Substitutions in a minibinder against a DsrE family protein

Target, a DsrE family protein from Gammaproteobacteria: MHIAIATTWGPTDTTRATLPFLHARAAREQGDSVTLMLLHDAVLLANGDTAQDIVAFGPPPLGPIFDELAADPQVDVVVCTPCVKVRRIAEGDLHANTRLGTLGDFHRAIRENNATVANYG

Starting binder, 71 residues: SVIEELIREFEEVKREFKELKRRGASKKELRRFLYRSQQRLLKKVRESGDEEASEFWLKHIAKPISEALNA

Modelled complex:
């Protein structure tokens, strides 16, 4: 099965920033493939070492979870291009194992994989 | 095979990482090196379409790199 997960949560809410990644990891543990779309402030999590500084109340640290998911061949971490541009984030500063994309790319992944959709907005 | 190539390439990554640490590379520089190394090798795994290579990658390469990134 494939799950498409969208999130808008960035560093200002550390728990909500982490939950979509915990969901993606749980899906992988159950044998599902994942498209994870970072929108709005969530794109900040892919900028430099930002994810390494996210330690929520209760959840495990985001950094290792982010790195694990981004390195998984069955996880596609897509970072919203216009969201990156408006925040003046250089493409070279994004986590190397993510890729730029749009909501069009996200919806195509949903259609092509007959995905179940989860939104953290 | 893809797995034999991954083993050879990962040994080189490990050697380069140790040399960078010996030369006093910053934590940021070491993380950037490991991410770029992963990107290069992960591309080969994805392009192979080989399920056994993907499982080998996760267990024997991606996991050790993640541990080094968070040490």

The site on the target had an acidic, polar region around Asp49, Gln52 and Asp67, a loop running through His95, Ala96 and Asn97, and a patch centred on Pro73. Helices 2 and 3 of the starting binder covered it. Binder Arg31 and Tyr35 faced the acidic region, while Gln38 and Gln39 hydrogen-bonded to the loop. Binder Leu42, Val45, Arg46, Ser54, Trp57 and Leu58 surrounded target Pro73.

Every structure and effect reported here came from a computational prediction, not a measurement. Each design was made from, and compared with, the best sequence up to that point, called the parent sequence.

1. Per the model, p.Ser54Tyr probably lowered affinity for the target. Ser54, on binder helix 3, had rested against target Pro73, and with tyrosine there the binder could not be placed reliably. A bulky aromatic ring may not have fitted the space that serine occupied. The starting sequence remained the parent.

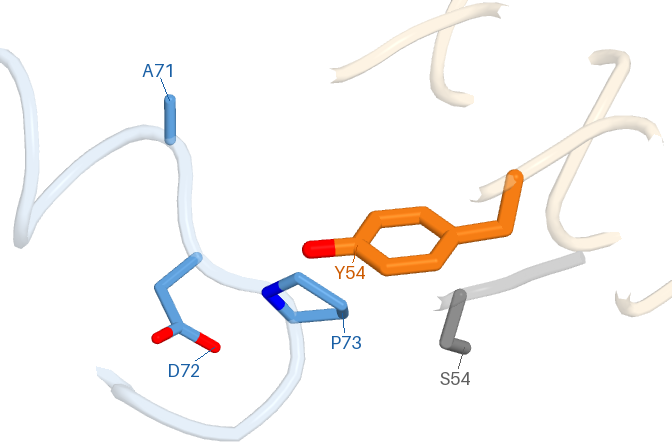
Close-up of p.Ser54Tyr, with the old side chain in gray, the new one in orange, and target Ala71, Asp72 and Pro73 in blue. In every panel, a dashed line is a polar contact in that particular model; the discussion ignores those that don't recur across predictions.

2. With p.Ala68Glu, the binder was predicted to hold the target about as firmly as before. Neither alanine nor glutamate at this helix 3 position made a lasting contact with the target, which may explain why the added charge mattered so little. The substitution was not kept.

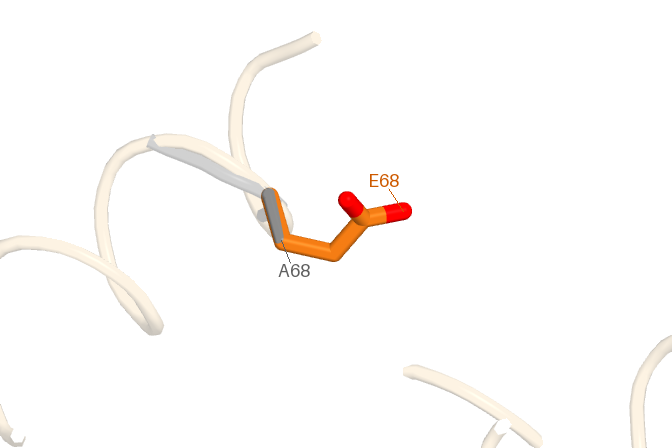
Close-up of p.Ala68Glu, with no target residue near enough to be drawn.

3. In simulations of the complex, the p.Asn70Glu variant bound about as favorably as the parent sequence. Asn70, near the end of binder helix 3, lay against target Pro64, and glutamate did the same. That contact appeared indifferent to the choice of amide or carboxylate. The parent sequence was unchanged.

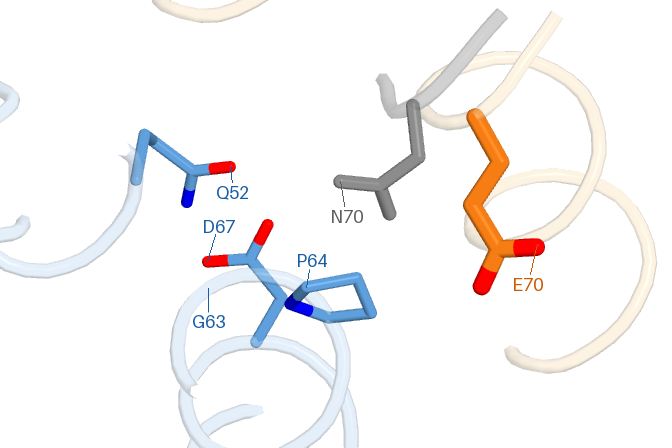
Close-up of p.Asn70Glu with target Gln52, Gly63, Pro64 and Asp67.

4. With p.Leu42Val, the computed affinity for the target fell. Leu42, on binder helix 2, had packed against target Ala71 and Pro73, and the variant gave no dependable bound arrangement. Valine is shorter and less suited to a helix, so it may have failed to reach this nonpolar patch or unsettled the helix. Leucine was retained.

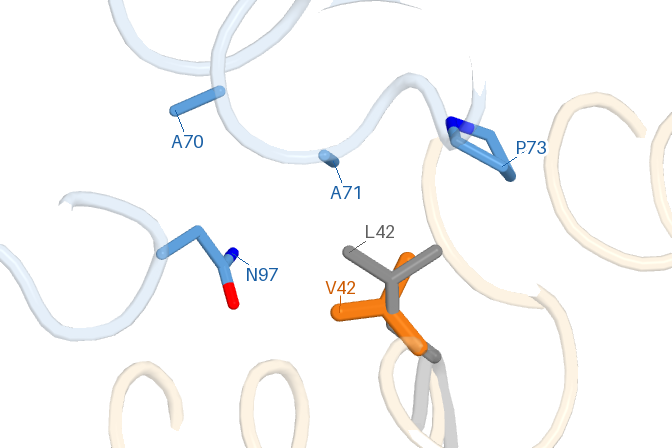
Close-up of p.Leu42Val with target Ala70, Ala71, Pro73 and Asn97.

5. Once p.Arg46His/p.Leu58Phe was introduced, binding was expected to decrease relative to the parent sequence. Arg46 on binder helix 2 had hydrogen-bonded to the backbone of target Asp72 and Val75 and leaned on Pro73, while Leu58 on binder helix 3 had touched target Asp72 and Pro73. The variant's position on the target was uncertain. Histidine lacks arginine's reach and phenylalanine needs more room than leucine, so either could have been responsible. Both were discarded.

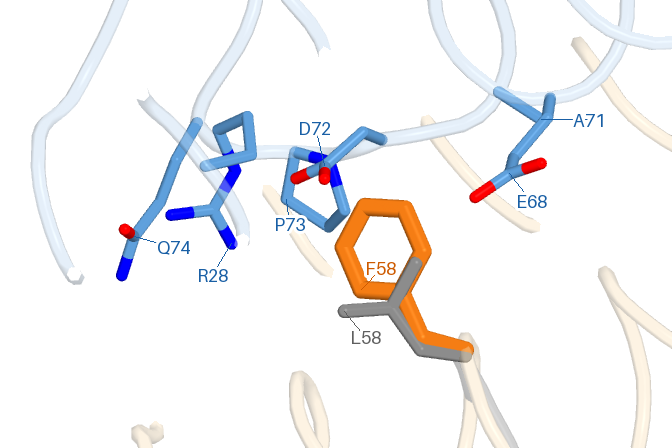
Close-up of p.Leu58Phe, with the variant laid onto the earlier design's pose, showing target Arg28, Glu68, Ala71, Asp72 and Pro73.

6. According to the model, p.Arg31Gln/p.Gln38Tyr probably reduced affinity. On binder helix 2, Arg31 had formed salt bridges with target Asp49 and Asp67 and a hydrogen bond with Gln52, and binder Gln38 had hydrogen-bonded to target Asn97. No trustworthy complex emerged for the variant. Losing a positive charge beside the aspartates was a plausible cause, but it could not be separated from the added bulk of tyrosine. Neither substitution was kept.

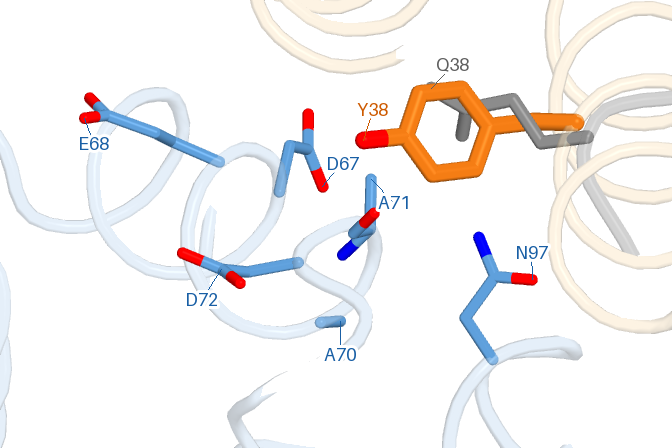
Close-up of p.Gln38Tyr, with the variant laid onto the earlier design's pose, showing target Asp67, Ala70, Ala71 and Asn97.

7. With p.Arg31Asp, the modelled binder held the target less firmly. A short, negative side chain replaced the arginine that had paired with target Asp49 and Asp67, and the binder no longer settled into a clear position. Attraction had probably turned into repulsion. Arg31 stayed in the parent sequence.

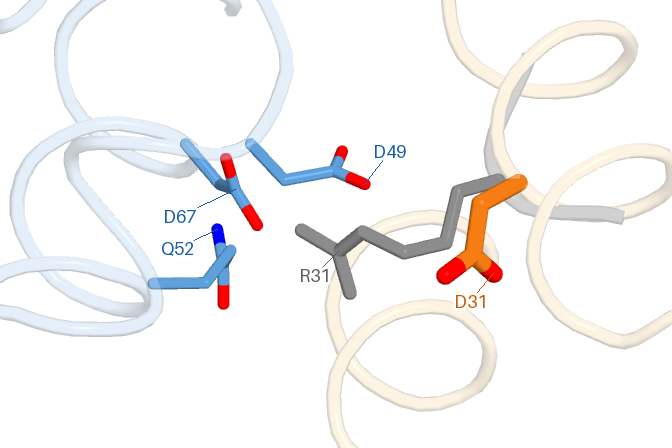
Close-up of p.Arg31Asp with target Asp49, Gln52 and Asp67.

8. In simulations of the complex, the p.Tyr35Arg variant bound far more favorably than the parent sequence. Tyr35, on binder helix 2, had hydrogen-bonded to target Asp67 and lain against Asp67 and His95. Arginine kept the packing with His95, formed salt bridges with Asp49 and Asp67, and hydrogen-bonded to Gln52 and His95. Its positive guanidinium group, able to donate hydrogen bonds in several directions, seemed a much better match for this acidic region than a neutral phenol. Elsewhere, binder Arg32 gained a hydrogen bond to the backbone of target Gly92 and binder Asn70 gained one to target Gln52, while binder Arg31 gave up its salt bridge with target Asp67. This design became the parent sequence.

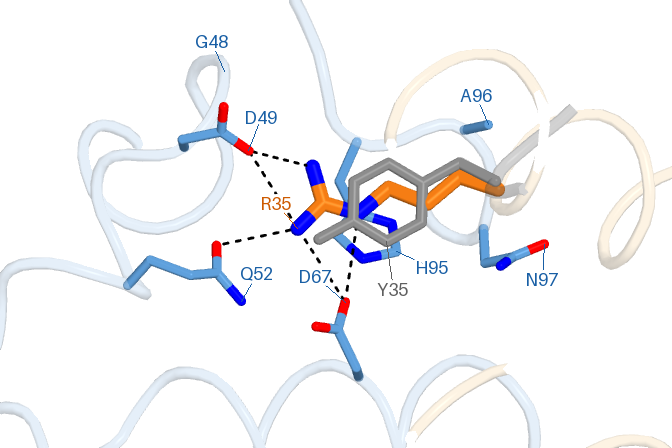
Close-up of p.Tyr35Arg with target Asp49, Gln52, Asp67, His95 and Asn97.

9. With p.Arg35Pro, predicted affinity fell sharply. Proline could supply none of arginine's salt bridges to target Asp49 and Asp67 or its hydrogen bonds to Gln52 and His95, and no reliable complex was found. Lacking a backbone amide hydrogen, it may also have distorted binder helix 2. Arginine was retained.

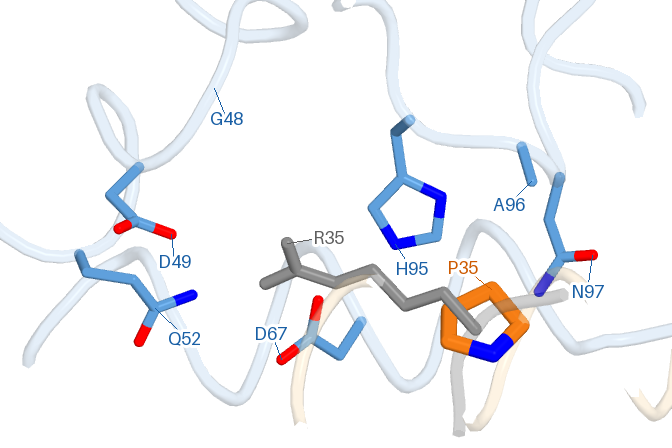
Close-up of p.Arg35Pro with target Asp49, Gln52, Asp67, His95 and Asn97.

10. Once p.Ser66Trp/p.Ala68Glu was introduced, binding was expected to increase relative to the parent sequence. Ser66, on binder helix 3, had only grazed target Asp67 and Glu68, whereas tryptophan packed against Asp67. Binder position 68 still made no lasting contact. Since p.Ala68Glu alone had been neutral in design 2, the broad indole ring was the likelier source of the gain, although that test used an earlier parent. The backbone hydrogen bond to target Asn97 passed from binder Gln39 to Arg35, and binder Ser54 regained contact with target Pro73. Hydrogen bonds from binder Arg32 to target Gly92 and from binder Arg35 to target Gln52 were lost. Both substitutions were carried forward.

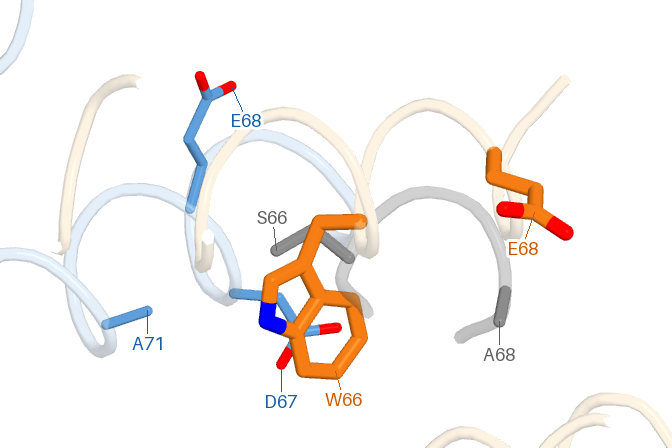
Close-up of p.Ser66Trp/p.Ala68Glu with target Asp67, Glu68 and Ala71.

11. Per the model, p.Phe17Leu probably boosted affinity for the target. Position 17 lay on binder helix 1, and neither residue there touched the target consistently, so direct contacts did not explain the result. On helix 2, binder Lys28 came to rest against target Asp49, and binder Arg32 recovered its hydrogen bond to the backbone of target Gly92. The smaller side chain may have let the binder's helices sit differently against each other. This design became the parent sequence.

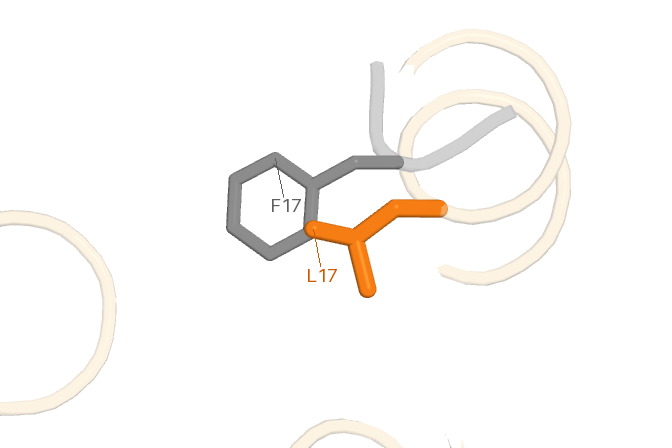
Close-up of p.Phe17Leu, with no target residue near enough to be drawn.

12. With p.Gln39Trp, the binder was predicted to hold the target much less firmly. Gln39, on binder helix 2, had lain against target Ala96 and hydrogen-bonded to its backbone. The variant docked differently, with tryptophan against target Pro11. The large ring probably could not be accommodated where the slender amide had met the loop. Glutamine was retained.

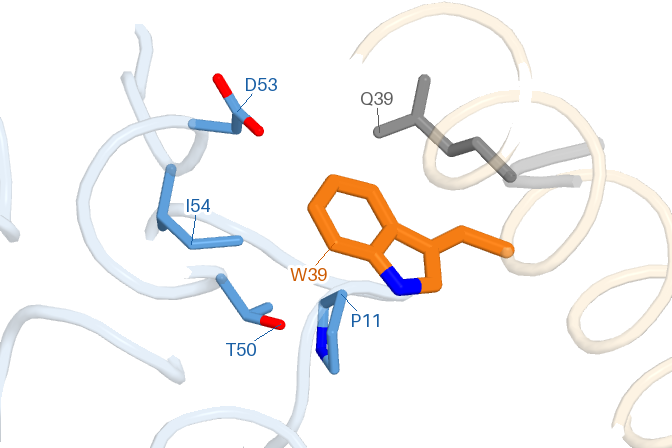
Close-up of p.Gln39Trp, with the old binder laid onto the new pose, showing target Pro11, Thr50, Asp53 and Ile54.

13. In simulations, the p.Arg35Lys variant bound far less favorably than the parent sequence. Lysine kept the salt bridge with target Asp49 and touched His95 and Ala96, but lost the salt bridge with Asp67 and the hydrogen bonds to His95 and Asn97. Binder Arg31 and Asn70 picked up target Asp67, while binder Lys28 and Arg32 let go of target Asp49 and Gly92, respectively. Positive charge alone thus seemed insufficient, probably because lysine's compact ammonium group could not span the partners that guanidinium reached. The substitution was discarded.

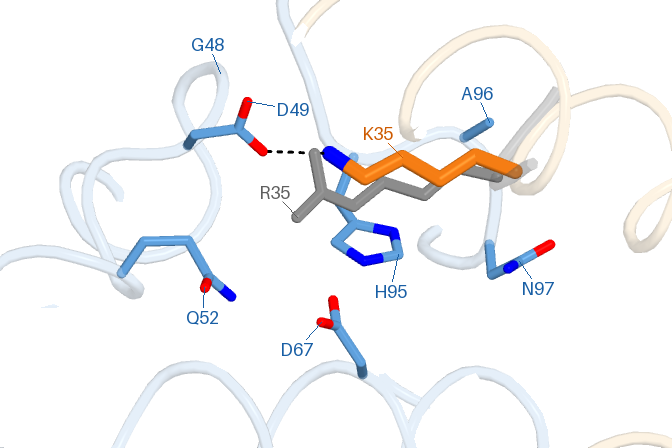
Close-up of p.Arg35Lys with target Asp49, Gln52, Asp67, His95, Ala96 and Asn97.

14. With p.Leu42Ile/p.Trp66Glu, computed affinity dropped steeply. Binder Ile42 still met target Ala71 and Pro73 but touched Asp72 in place of Asn97. Binder Glu66 lay against target Pro64 and Glu68, where tryptophan had covered Asp67. Among other shifts, target Pro73 lost contact with binder Ser54 and gained it with binder Leu58. A carboxylate beside an acidic helix and a beta-branched residue at position 42 were both plausible liabilities, and this design did not separate them. Neither was kept.

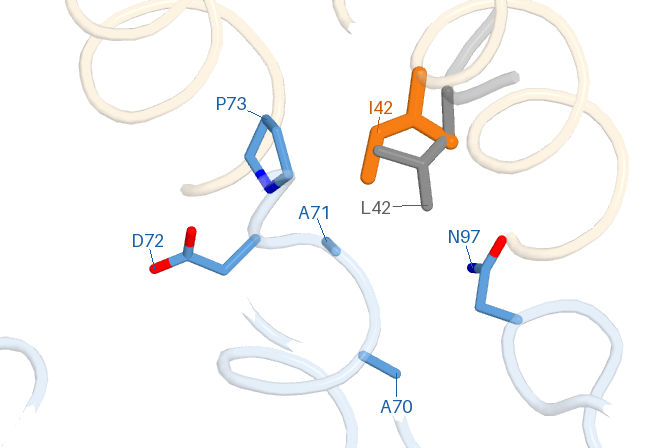
Close-up of p.Leu42Ile with target Ala70, Ala71, Asp72, Pro73 and Asn97.

15. Once p.Arg31Asn was introduced, binding was expected to decrease greatly. In the parent sequence, binder Arg31 formed a salt bridge with target Asp49 and packed against Gln52, whereas asparagine merely brushed Gln52. Together with designs 6 and 7, this suggested that the position needed a long, positive side chain, even with binder Arg35 also engaging target Asp49. Arg31 was retained.

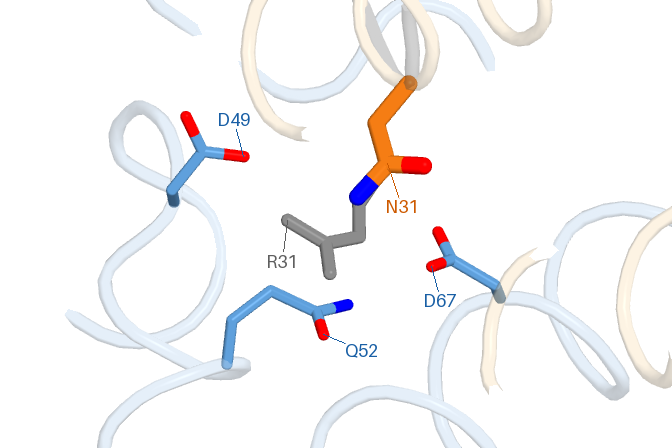
Close-up of p.Arg31Asn with target Asp49, Gln52 and Asp67.

16. According to the model, p.Lys63Leu probably lowered affinity by a wide margin. Lys63, on binder helix 3, had only skimmed target Glu68. Leucine made fuller contact with it, but binder Arg32 and Arg46 lost their hydrogen bonds to the backbone of target Gly92 and Asp72, respectively. Lysine may have offered a longer-range attraction to the acidic surface that nonpolar packing could not replace. The parent sequence was unchanged.

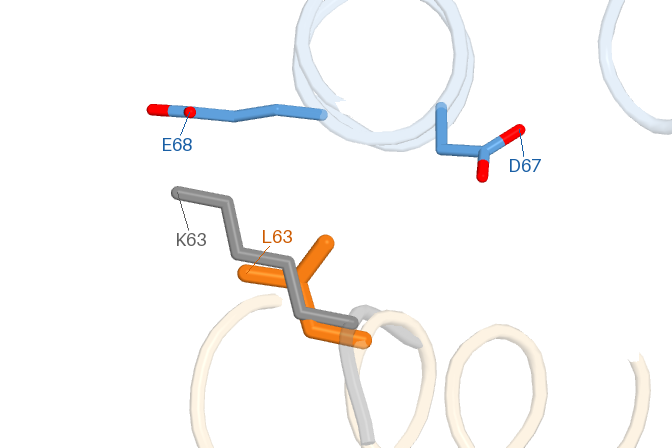
Close-up of p.Lys63Leu, with the old binder laid onto the new pose, showing target Asp67 and Glu68.

17. With p.Ser54Tyr, now made in the current parent sequence, the modelled binder held the target far less firmly. As in design 1, binder Ser54 had sat against target Pro73, and the tyrosine variant could not be docked with any certainty. The substitutions adopted since then had apparently made no room for a large ring. Serine was retained.

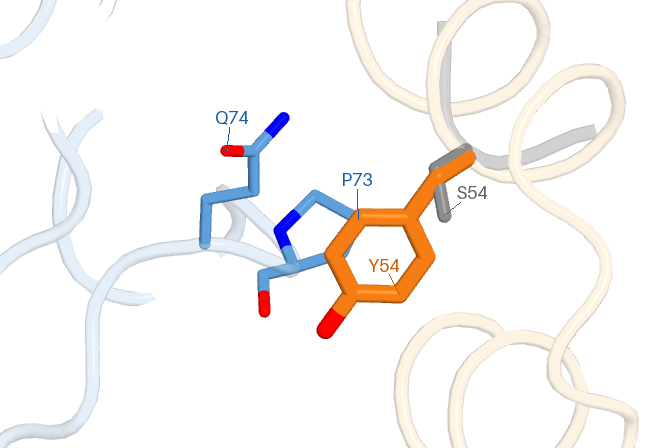
Close-up of p.Ser54Tyr, with the variant laid onto the earlier design's pose, showing target Pro73 and Gln74.

18. In simulations of the complex, the p.Arg46Tyr variant bound much less favorably than the parent sequence. Binder Arg46 had hydrogen-bonded to the backbone of target Asp72, Pro73 and Val75 while lying against Pro73, and the variant had no well-defined binding mode. A rigid ring with a hydroxyl probably could not serve several backbone carbonyls as arginine did, a reading also compatible with the histidine in design 5. The substitution was discarded.

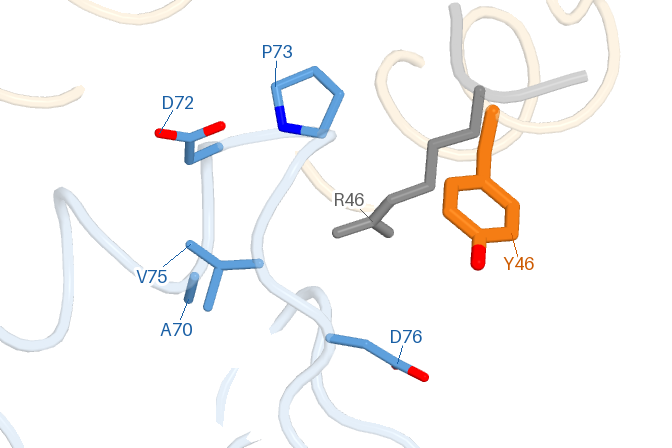
Close-up of p.Arg46Tyr with target Ala70, Asp72, Pro73, Val75 and Asp76.

19. With p.Trp66Met, predicted affinity fell sharply. Methionine packed against target Asp67 as tryptophan had. Binder Arg35 gained a hydrogen bond to target Gln52, binder Lys28 lost contact with target Asp49, and binder Glu67 no longer sat close to the like-charged target Glu68. These shifts did not readily explain so large a loss. The broad, rigid indole may have covered the target helix better than a flexible chain could. Tryptophan was retained.

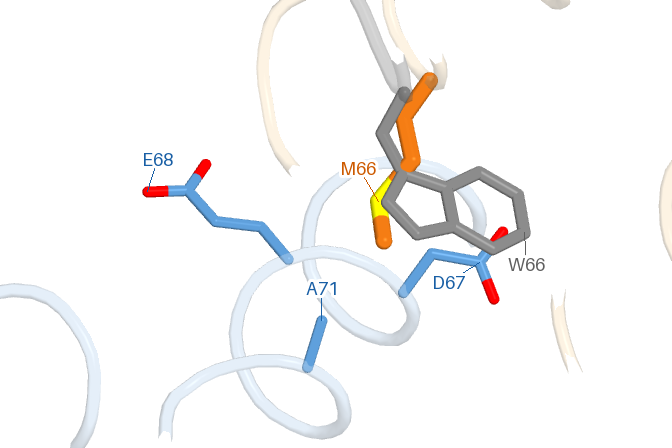
Close-up of p.Trp66Met with target Asp67, Glu68 and Ala71.

The best sequence overall was that of design 11, carrying p.Phe17Leu/p.Tyr35Arg/p.Ser66Trp/p.Ala68Glu. It was predicted to bind far more favorably than the starting binder, and its interface was modelled with confidence.

Final binder: SVIEELIREFEEVKRELKELKRRGASKKELRRFLRRSQQRLLKKVRESGDEEASEFWLKHIAKPIWEELNA

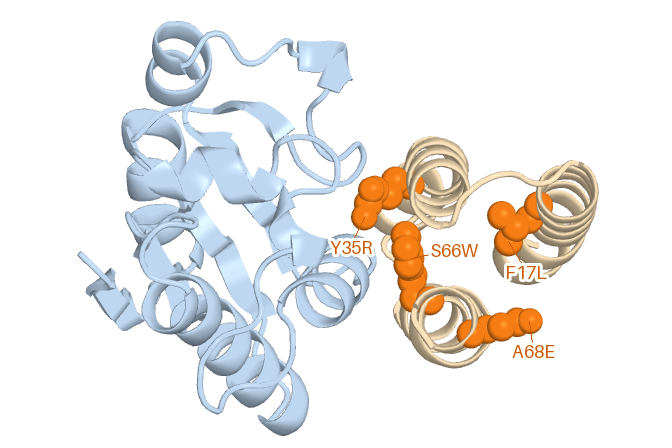
The whole final complex, with the target in pale blue, the binder in pale orange, and the side chains changed by p.Phe17Leu/p.Tyr35Arg/p.Ser66Trp/p.Ala68Glu as orange spheres.

Against this target, the predictions favored an arginine-rich face on binder helix 2. Binder Arg35, which gave the largest gain, bridged target Asp49 and Asp67 and engaged His95. Binder Arg31 also paired with target Asp49, while binder Arg46 held the target backbone around Pro73. Binder Arg32 and Arg36 reached the backbone of target Gly92, but were never varied.

Around target Pro73, the predictions favored a close fit, with leucine at binder position 42 and a small residue at 54, alongside Val45, Trp57 and Leu58. They also favored a slender, hydrogen-bonding glutamine at binder position 39 against target Ala96, tryptophan at 66 over target Asp67, lysine at 63 near target Glu68, and leucine at 17, away from the interface. Binder positions 68 and 70 tolerated glutamate. The changes to avoid, by these predictions, were short neutral or acidic residues at 31, lysine or proline at 35, bulky rings at 39, 46 or 54, valine at 42, leucine at 63, and giving up the tryptophan at 66.